Redesigning a minibinder against a Bacteroidota response regulator

Target, a response regulator from Bacteroidota: MANEDKKIFICDDDQGILDVLEIILESQGYMIFKEIDSTLLFNKLKEEKGDLLLLDLWMPVLSGHELINIIRKDPQTKKLPIIVLSASRNEKDMALNAGANQFISKPFDMDEIITSVEKIIK

Starting binder: VPFSLAELRRRRAIRRFYRTFARALREFLRERGGDYSPESIRRFANDYYREHHEELEEFLRRQ

Predicted complex (target, then binder):
Amino acid sequence: MANEDKKIFICDDDQGILDVLEIILESQGYMIFKEIDSTLLFNKLKEEKGDLLLLDLWMPVLSGHELINIIRKDPQTKKLPIIVLSASRNEKDMALNAGANQFISKPFDMDEIITSVEKIIK
Amino acid sequence: VPFSLAELRRRRAIRRFYRTFARALREFLRERGGDYSPESIRRFANDYYREHHEELEEFLRRQ
């Protein structure tokens, strides 16, 4: 598949959404890295260069907003495309202002997520 | 940021929705024993979302 060299990180404390996204996006040819523990994500991004991050905002200990800030401050990761996936409809502007490239509300249509990933990751 | 009661209920309902979705998707894959295509996976996932998304939204409206 044309997408085999593209690496997508998914960080969410909900195992169900990690599994759904992994199955769907792997079927499209992407290499998927799941992370349920937000405190471990940034180090993994530094160890394994990714092409896209799908990021939840409402996570224990280290929030998605805090993670965006950390990612945007580091020269190795500051240009990483980020799609925020959030159950909270009130946080779109905050996420985009923090540095997210796109915001998608949960629950989301599977074609919407596939199309959005294709456009950003190219 | 403080969560309203409505936002907490929405979050829990969405977690249940994706837990059930993941289960259904894994069952779809297991039933086929590897005999599936990217198109069939995408179609199953879209059909699942369309069929169960209305139930989730109706539940959320009642909260």

Nothing here was measured: both the structures and the effects on binding are computational predictions.

Design 1. On its own, the V1H/R11K/R42L/Y49W variant is predicted to bind more tightly than the starting binder. On the first helix, K11 keeps the arginine's salt bridge to target D13 and its contact with target W58, and adds a hydrogen bond to the W58 backbone. On the second, L42 offers target I114 a fully nonpolar partner, while W49 lays a larger ring over target P107, F108 and D109. Position 1 stays free of steady contact, and binder R10, I14 and F17 lose interactions around target K106 and P107. The credit cannot be divided, and all four substitutions go forward as the current lead.

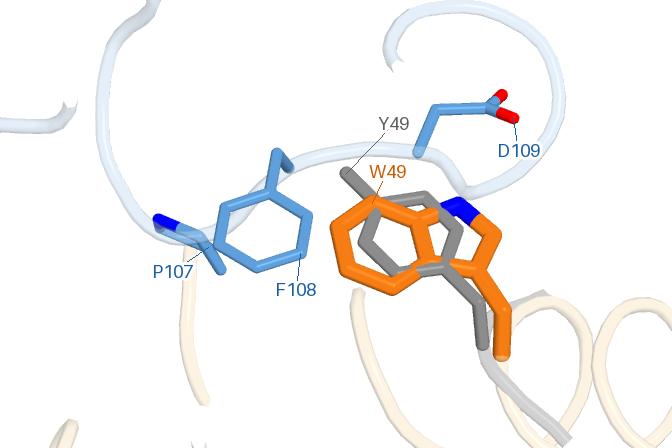
Y49W beside target P107, F108 and D109, with the old side chain gray, the new one orange and target residues blue. Each close-up shows one of several predicted models, with close polar atoms joined by dashes; some don't hold up in repeat predictions, and the text doesn't count them.

Design 2. The predicted consequence of E7K/L25H/L42D/L60F is greatly weakened binding. The model cannot place this binder reliably, so we have only the old contacts to reason from. E7 lies against target W58, L25 against target V20 and I23, L42 against target I114, and L60 against target P107. Making both L25 and L42 polar plausibly undermines the hydrophobic contacts of both helices at once.

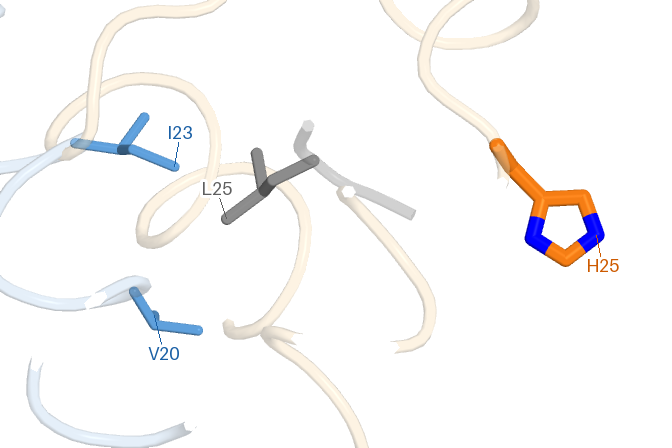
L25H near target V20 and I23, with the variant laid onto the earlier design's pose.

Design 3. With K11S/L42A, binding is predicted to worsen. Neither short side chain stays in touch with the target. Serine gives up the lysine's interactions with target D13 and W58, and alanine falls short of target I114. Binder A45 picks up target M110, apparently too little to compensate. Reach seems to matter at one or both positions.

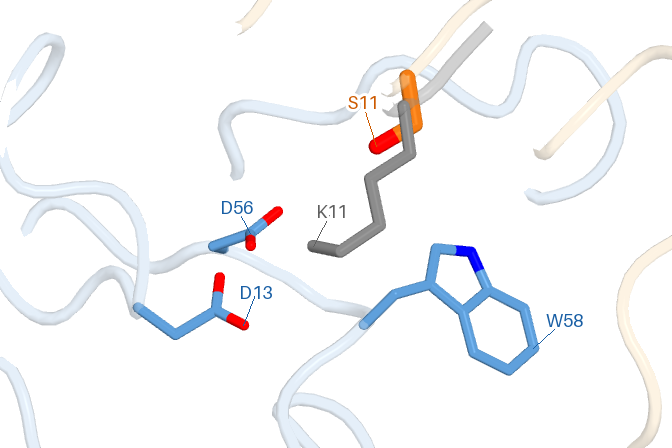
K11S with target D13, D56 and W58.

Design 4. The Y18V/F21M/A22L/L56S variant is expected to bind far more weakly than the current lead. Y18 is central on the first helix, contacting target G16, I17, V20, P107 and F108 and hydrogen bonding to the F108 backbone. Valine retains only G16 and I17. M21 keeps target M110 but loses V20, the bulkier L22 meets target D19 and V20 instead of G16, and S56 lets go of target P107. I suspect the missing tyrosine most, though it is not tested alone.

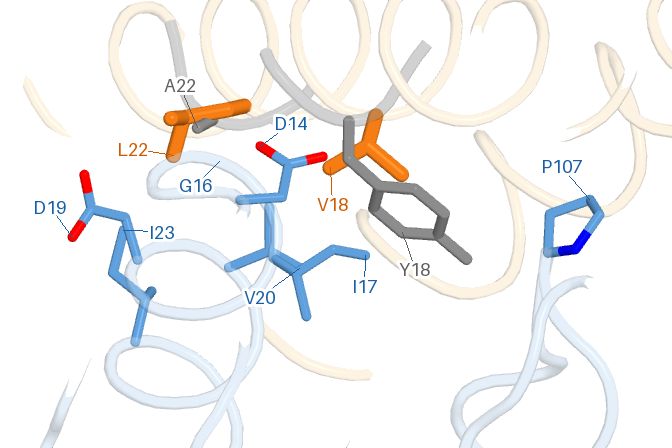
Y18V and A22L among target G16, I17, D19, V20 and P107.

Design 5. Set against the current lead, E7G/L25K is modelled as a much weaker binder. No trustworthy arrangement of the complex emerges. Glycine removes the side chain resting on target W58 and may loosen the first helix, while lysine brings a charge to where leucine covered target V20 and I23. Either could be responsible.

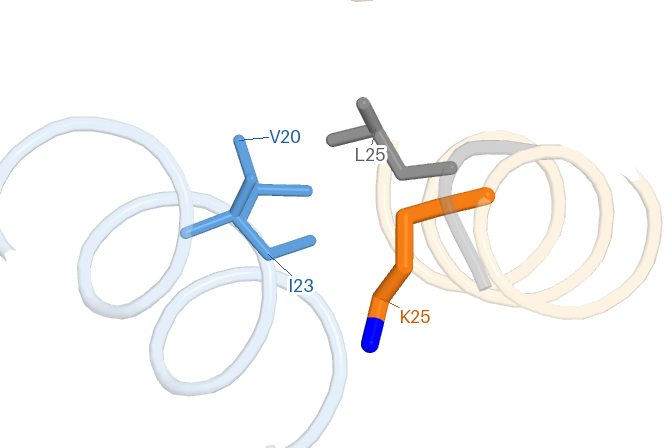
L25K near target V20 and I23.

Design 6. Taken by itself, Y18W/R19F/L42Y/L60M is predicted to bind far less tightly than the current lead. W18 covers much of the tyrosine's site and reaches target M110, but loses target P107 and the hydrogen bond to the F108 backbone. Ring size, it seems, may not make up for the hydroxyl. F19 trades a salt bridge with target D14 for a glancing contact with target G16. Y42 keeps target I114 and hydrogen bonds to target D111, which binder N46 stops doing, and M60 stays on target P107.

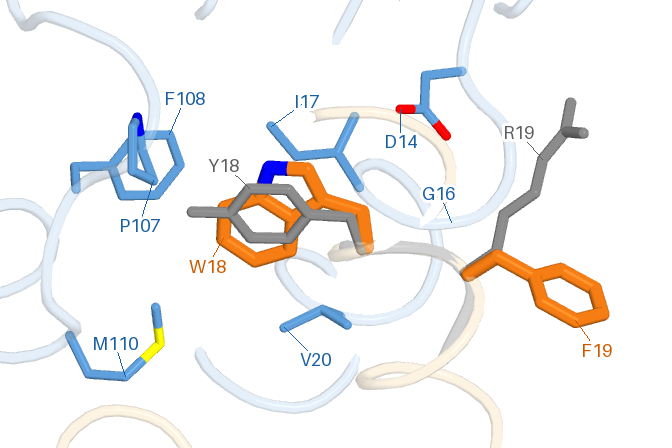
Y18W and R19F with target D14, G16, I17, V20, P107, F108 and M110.

Design 7. The computed consequence of L25D/N46S is a large loss of binding. D25 only grazes target I23, where leucine sat against both V20 and I23. S46 loses the hydrogen bond to target D111 and merely brushes target M110. A short carboxylate is a poor match for an aliphatic surface, and probably costly without a compensating gain nearby.

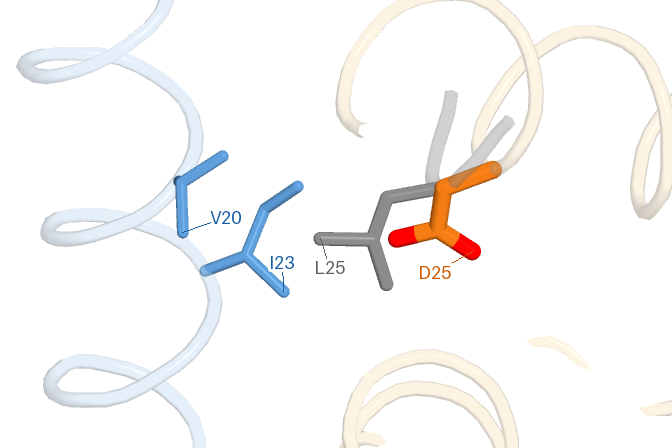
L25D near target V20 and I23.

Design 8. For L29V/P38L/L42E/L60F, the prediction is that binding worsens. V29 no longer reaches target I23. E42 keeps target I114 and hydrogen bonds to target Q28, but brings its negative charge close to target D111. L38 and F60 retain their predecessors' partners, target S27 and P107. The shortened side chain and the charge repulsion are plausible costs, despite added contacts from binder R10, I14 and L25.

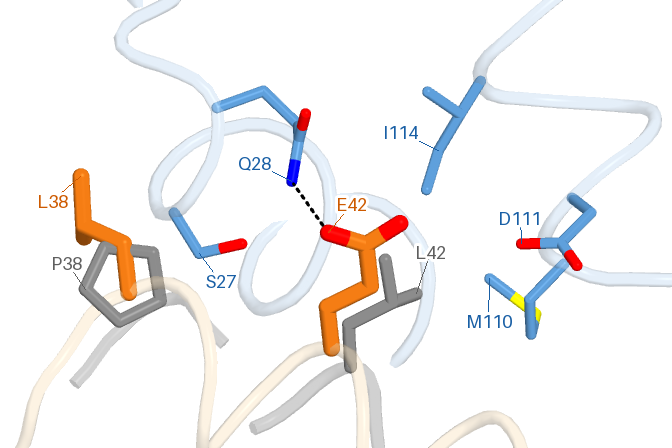
L42E and P38L with target S27, Q28, M110, D111 and I114.

Design 9. P38L/L42M/E57Q/L60F is predicted to show weaker binding than the current lead. L38 stays on target S27, and M42 adds target I24 to I114. Toward the end of the second helix, however, Q57 and F60 only skim target P107. Binder E7 also loses target W58, and binder N46 its hydrogen bond to target D111, while binder R10 and I14 regain contacts. With gains and losses so mixed, the contacts give no clear cause.

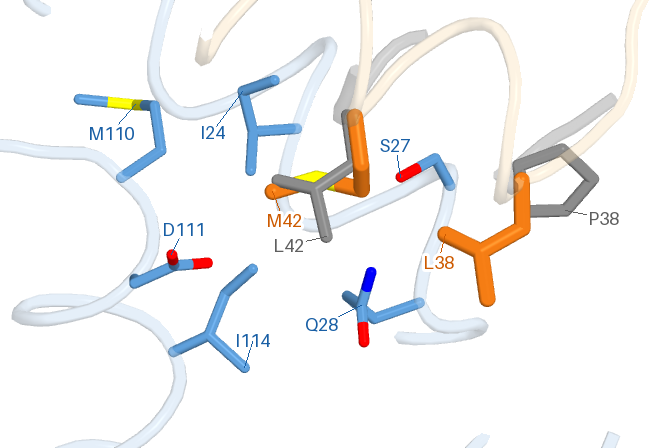
L42M and P38L with target I24, S27, Q28, M110, D111 and I114.

Design 10. Compared with the current lead, Y18K/P38L is predicted to be a far weaker binder. The model finds no dependable way to dock it. Lysine replaces the ring that spans target I17, V20, P107 and F108 with a flexible, charged chain. Since P38L appears in designs 8 and 9 without upsetting the docking, Y18K is the likelier cause.

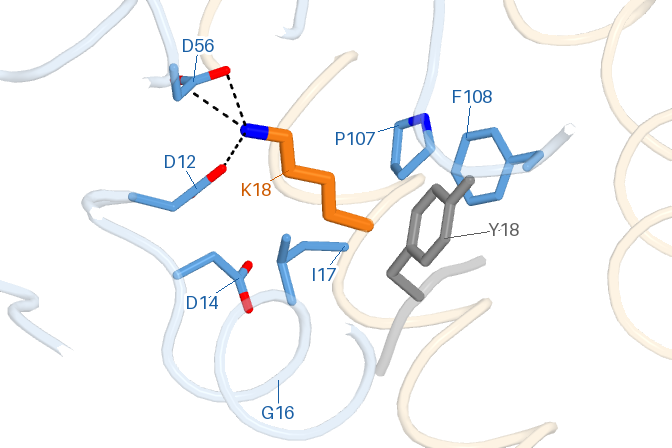
Y18K among target D14, G16, I17, P107 and F108.

Design 11. By itself, the R15A/A45L variant is computed to bind much less tightly than the current lead. Alanine abandons the arginine's salt bridge and backbone hydrogen bond to target D13, and scarcely meets target D14. L45 makes fuller contact with target I24 and M110, but binder L25, L42 and N46 lose target V20, I114 and D111, respectively. The extra bulk may wedge its neighbors away, and a new salt bridge from binder K11 to target D56 does not rescue the design.

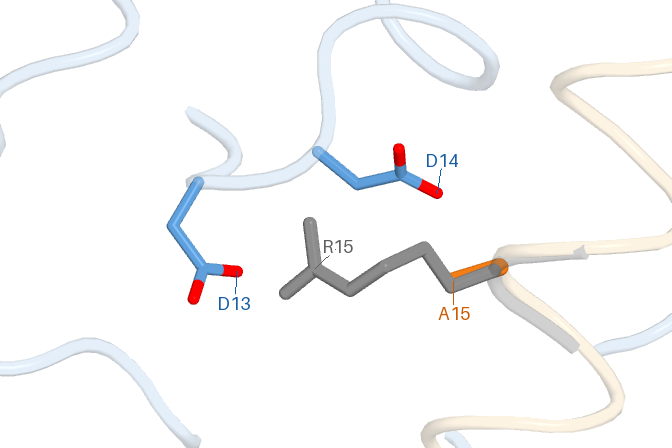
R15A beside target D13 and D14.

Design 12. The expected consequence of F3L/R26K is strengthened binding. L3, in the N-terminal loop, rests on target W58 as the phenylalanine did. K26 preserves the salt bridge to target D19 and now also lies snugly against that residue. Binder N46 loses its hydrogen bond to target D111, so that bond looks dispensable. These small differences do not fully explain the gain. Both substitutions are kept, and this becomes the current lead.

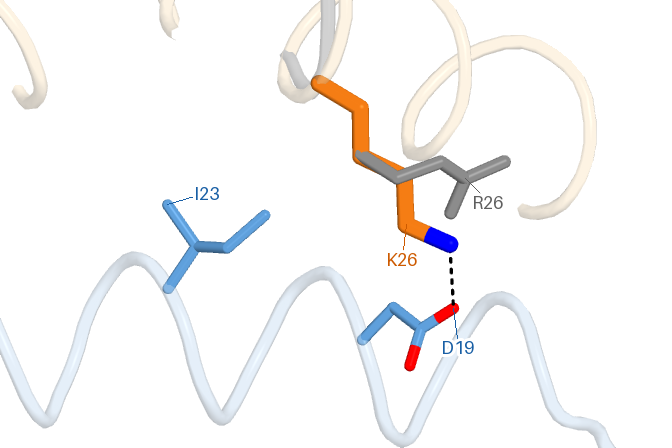
R26K with target D19 and I23.

Design 13. With I14F/L25P, binding is predicted to worsen sharply. The binder's position on the target becomes uncertain. I14 sits against target A87 and K106, where a phenyl ring may not fit. Proline at 25 removes the leucine covering target V20 and I23 and, lacking an amide hydrogen, is likely to disrupt the first helix.

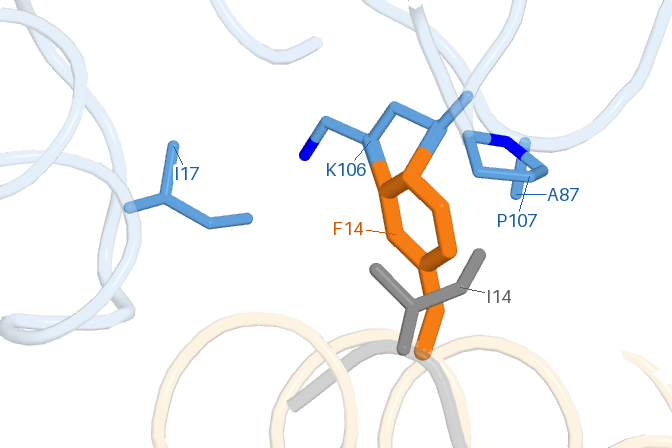
I14F with target I17, A87, K106 and P107.

Design 14. F21Q/L25E/L29I/N46R is expected to bind on par with the current lead, which stays in place. Q21 keeps target V20 but loses M110, E25 makes only faint contact with target V20, I23 and I24, and I29 holds target I23. R46 forms a salt bridge with target D111, and binder I41 and A45 pick up target I23 and I24. These gains may offset the losses. A charge at 25 is thus tolerable in at least one setting, perhaps because glutamate reaches farther toward solvent than aspartate.

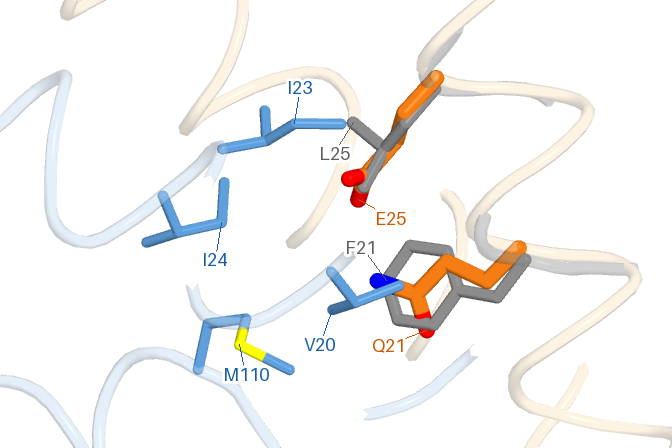
L25E and F21Q with target V20, I23, I24 and M110.

Design 15. Set against the current lead, R15E/F21I/I41F/E57T is modelled as a weaker binder. E15 turns the salt bridge with target D13 into a like-charge approach to both D13 and D14, the most obvious liability. I21 keeps target V20 and M110, and F41 extends from target S27 to I23 and I24, though binder L29 loses I23. T57 drops away from target P107.

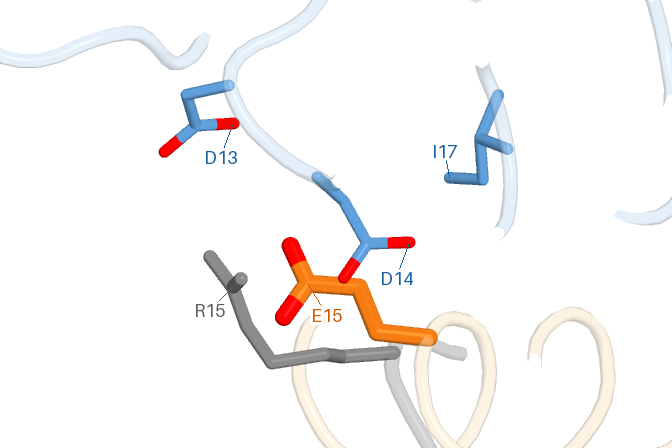
R15E with target D13, D14 and I17.

Design 16. Taken alone, the F21L/L29M variant is predicted to bind about as tightly as the current lead. L21 keeps target V20 and gives up M110, which binder L42 now contacts, while M29 preserves the contact with target I23. Position 21 apparently need not be aromatic. The lead is unchanged.

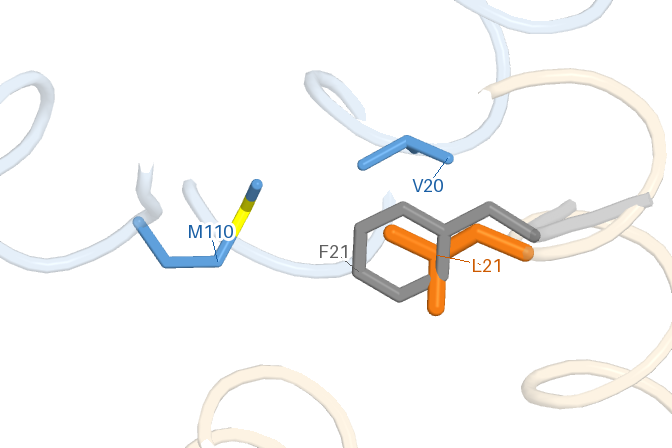
F21L with target V20 and M110.

The best design overall is design 12, which carries V1H/F3L/R11K/R26K/R42L/Y49W. It has a confidently modelled interface and is predicted to bind better than the starting binder.

Final binder: HPLSLAELRRKRAIRRFYRTFARALKEFLRERGGDYSPESILRFANDYWREHHEELEEFLRRQ

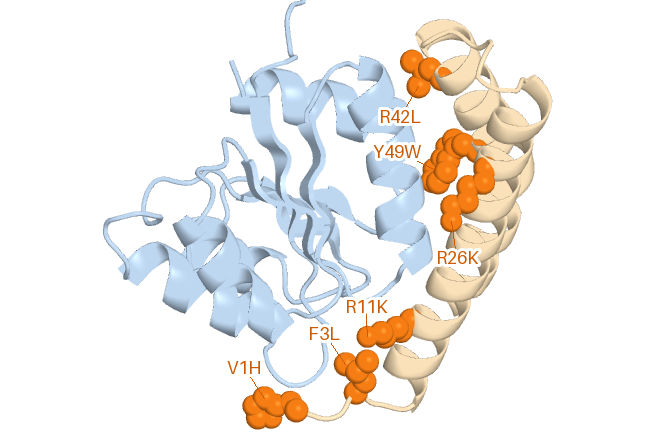
The final complex, with the target pale blue, the binder pale orange and side chains that differ from the start as orange spheres.

What this target wants, as far as these combined substitutions can tell us, is a hydrophobic center bordered by positive charge. The predictions favor tyrosine at binder 18, with its ring among target I17, V20 and P107 and a hydrogen bond to the F108 backbone. They favor basic side chains at binder 11 and 15 facing target D13, and at 26 facing target D19. The preferred nonpolar set is L3 on target W58, I14 on target A87 and K106, L25 on target V20 and I23, L42 on target I114, and W49 across target P107 to D109. Binder 21 and 46 are more forgiving, and 29 accepts leucine, isoleucine or methionine.

The predictions argue against replacing Y18, shortening 11, 15 or 42, putting acids at 15 or 42 beside the target's aspartates, and adding bulk at 45. At binder 25, avoid proline and treat polar residues as a risk, since only glutamate was tolerated, and then alongside other changes that included a new salt bridge.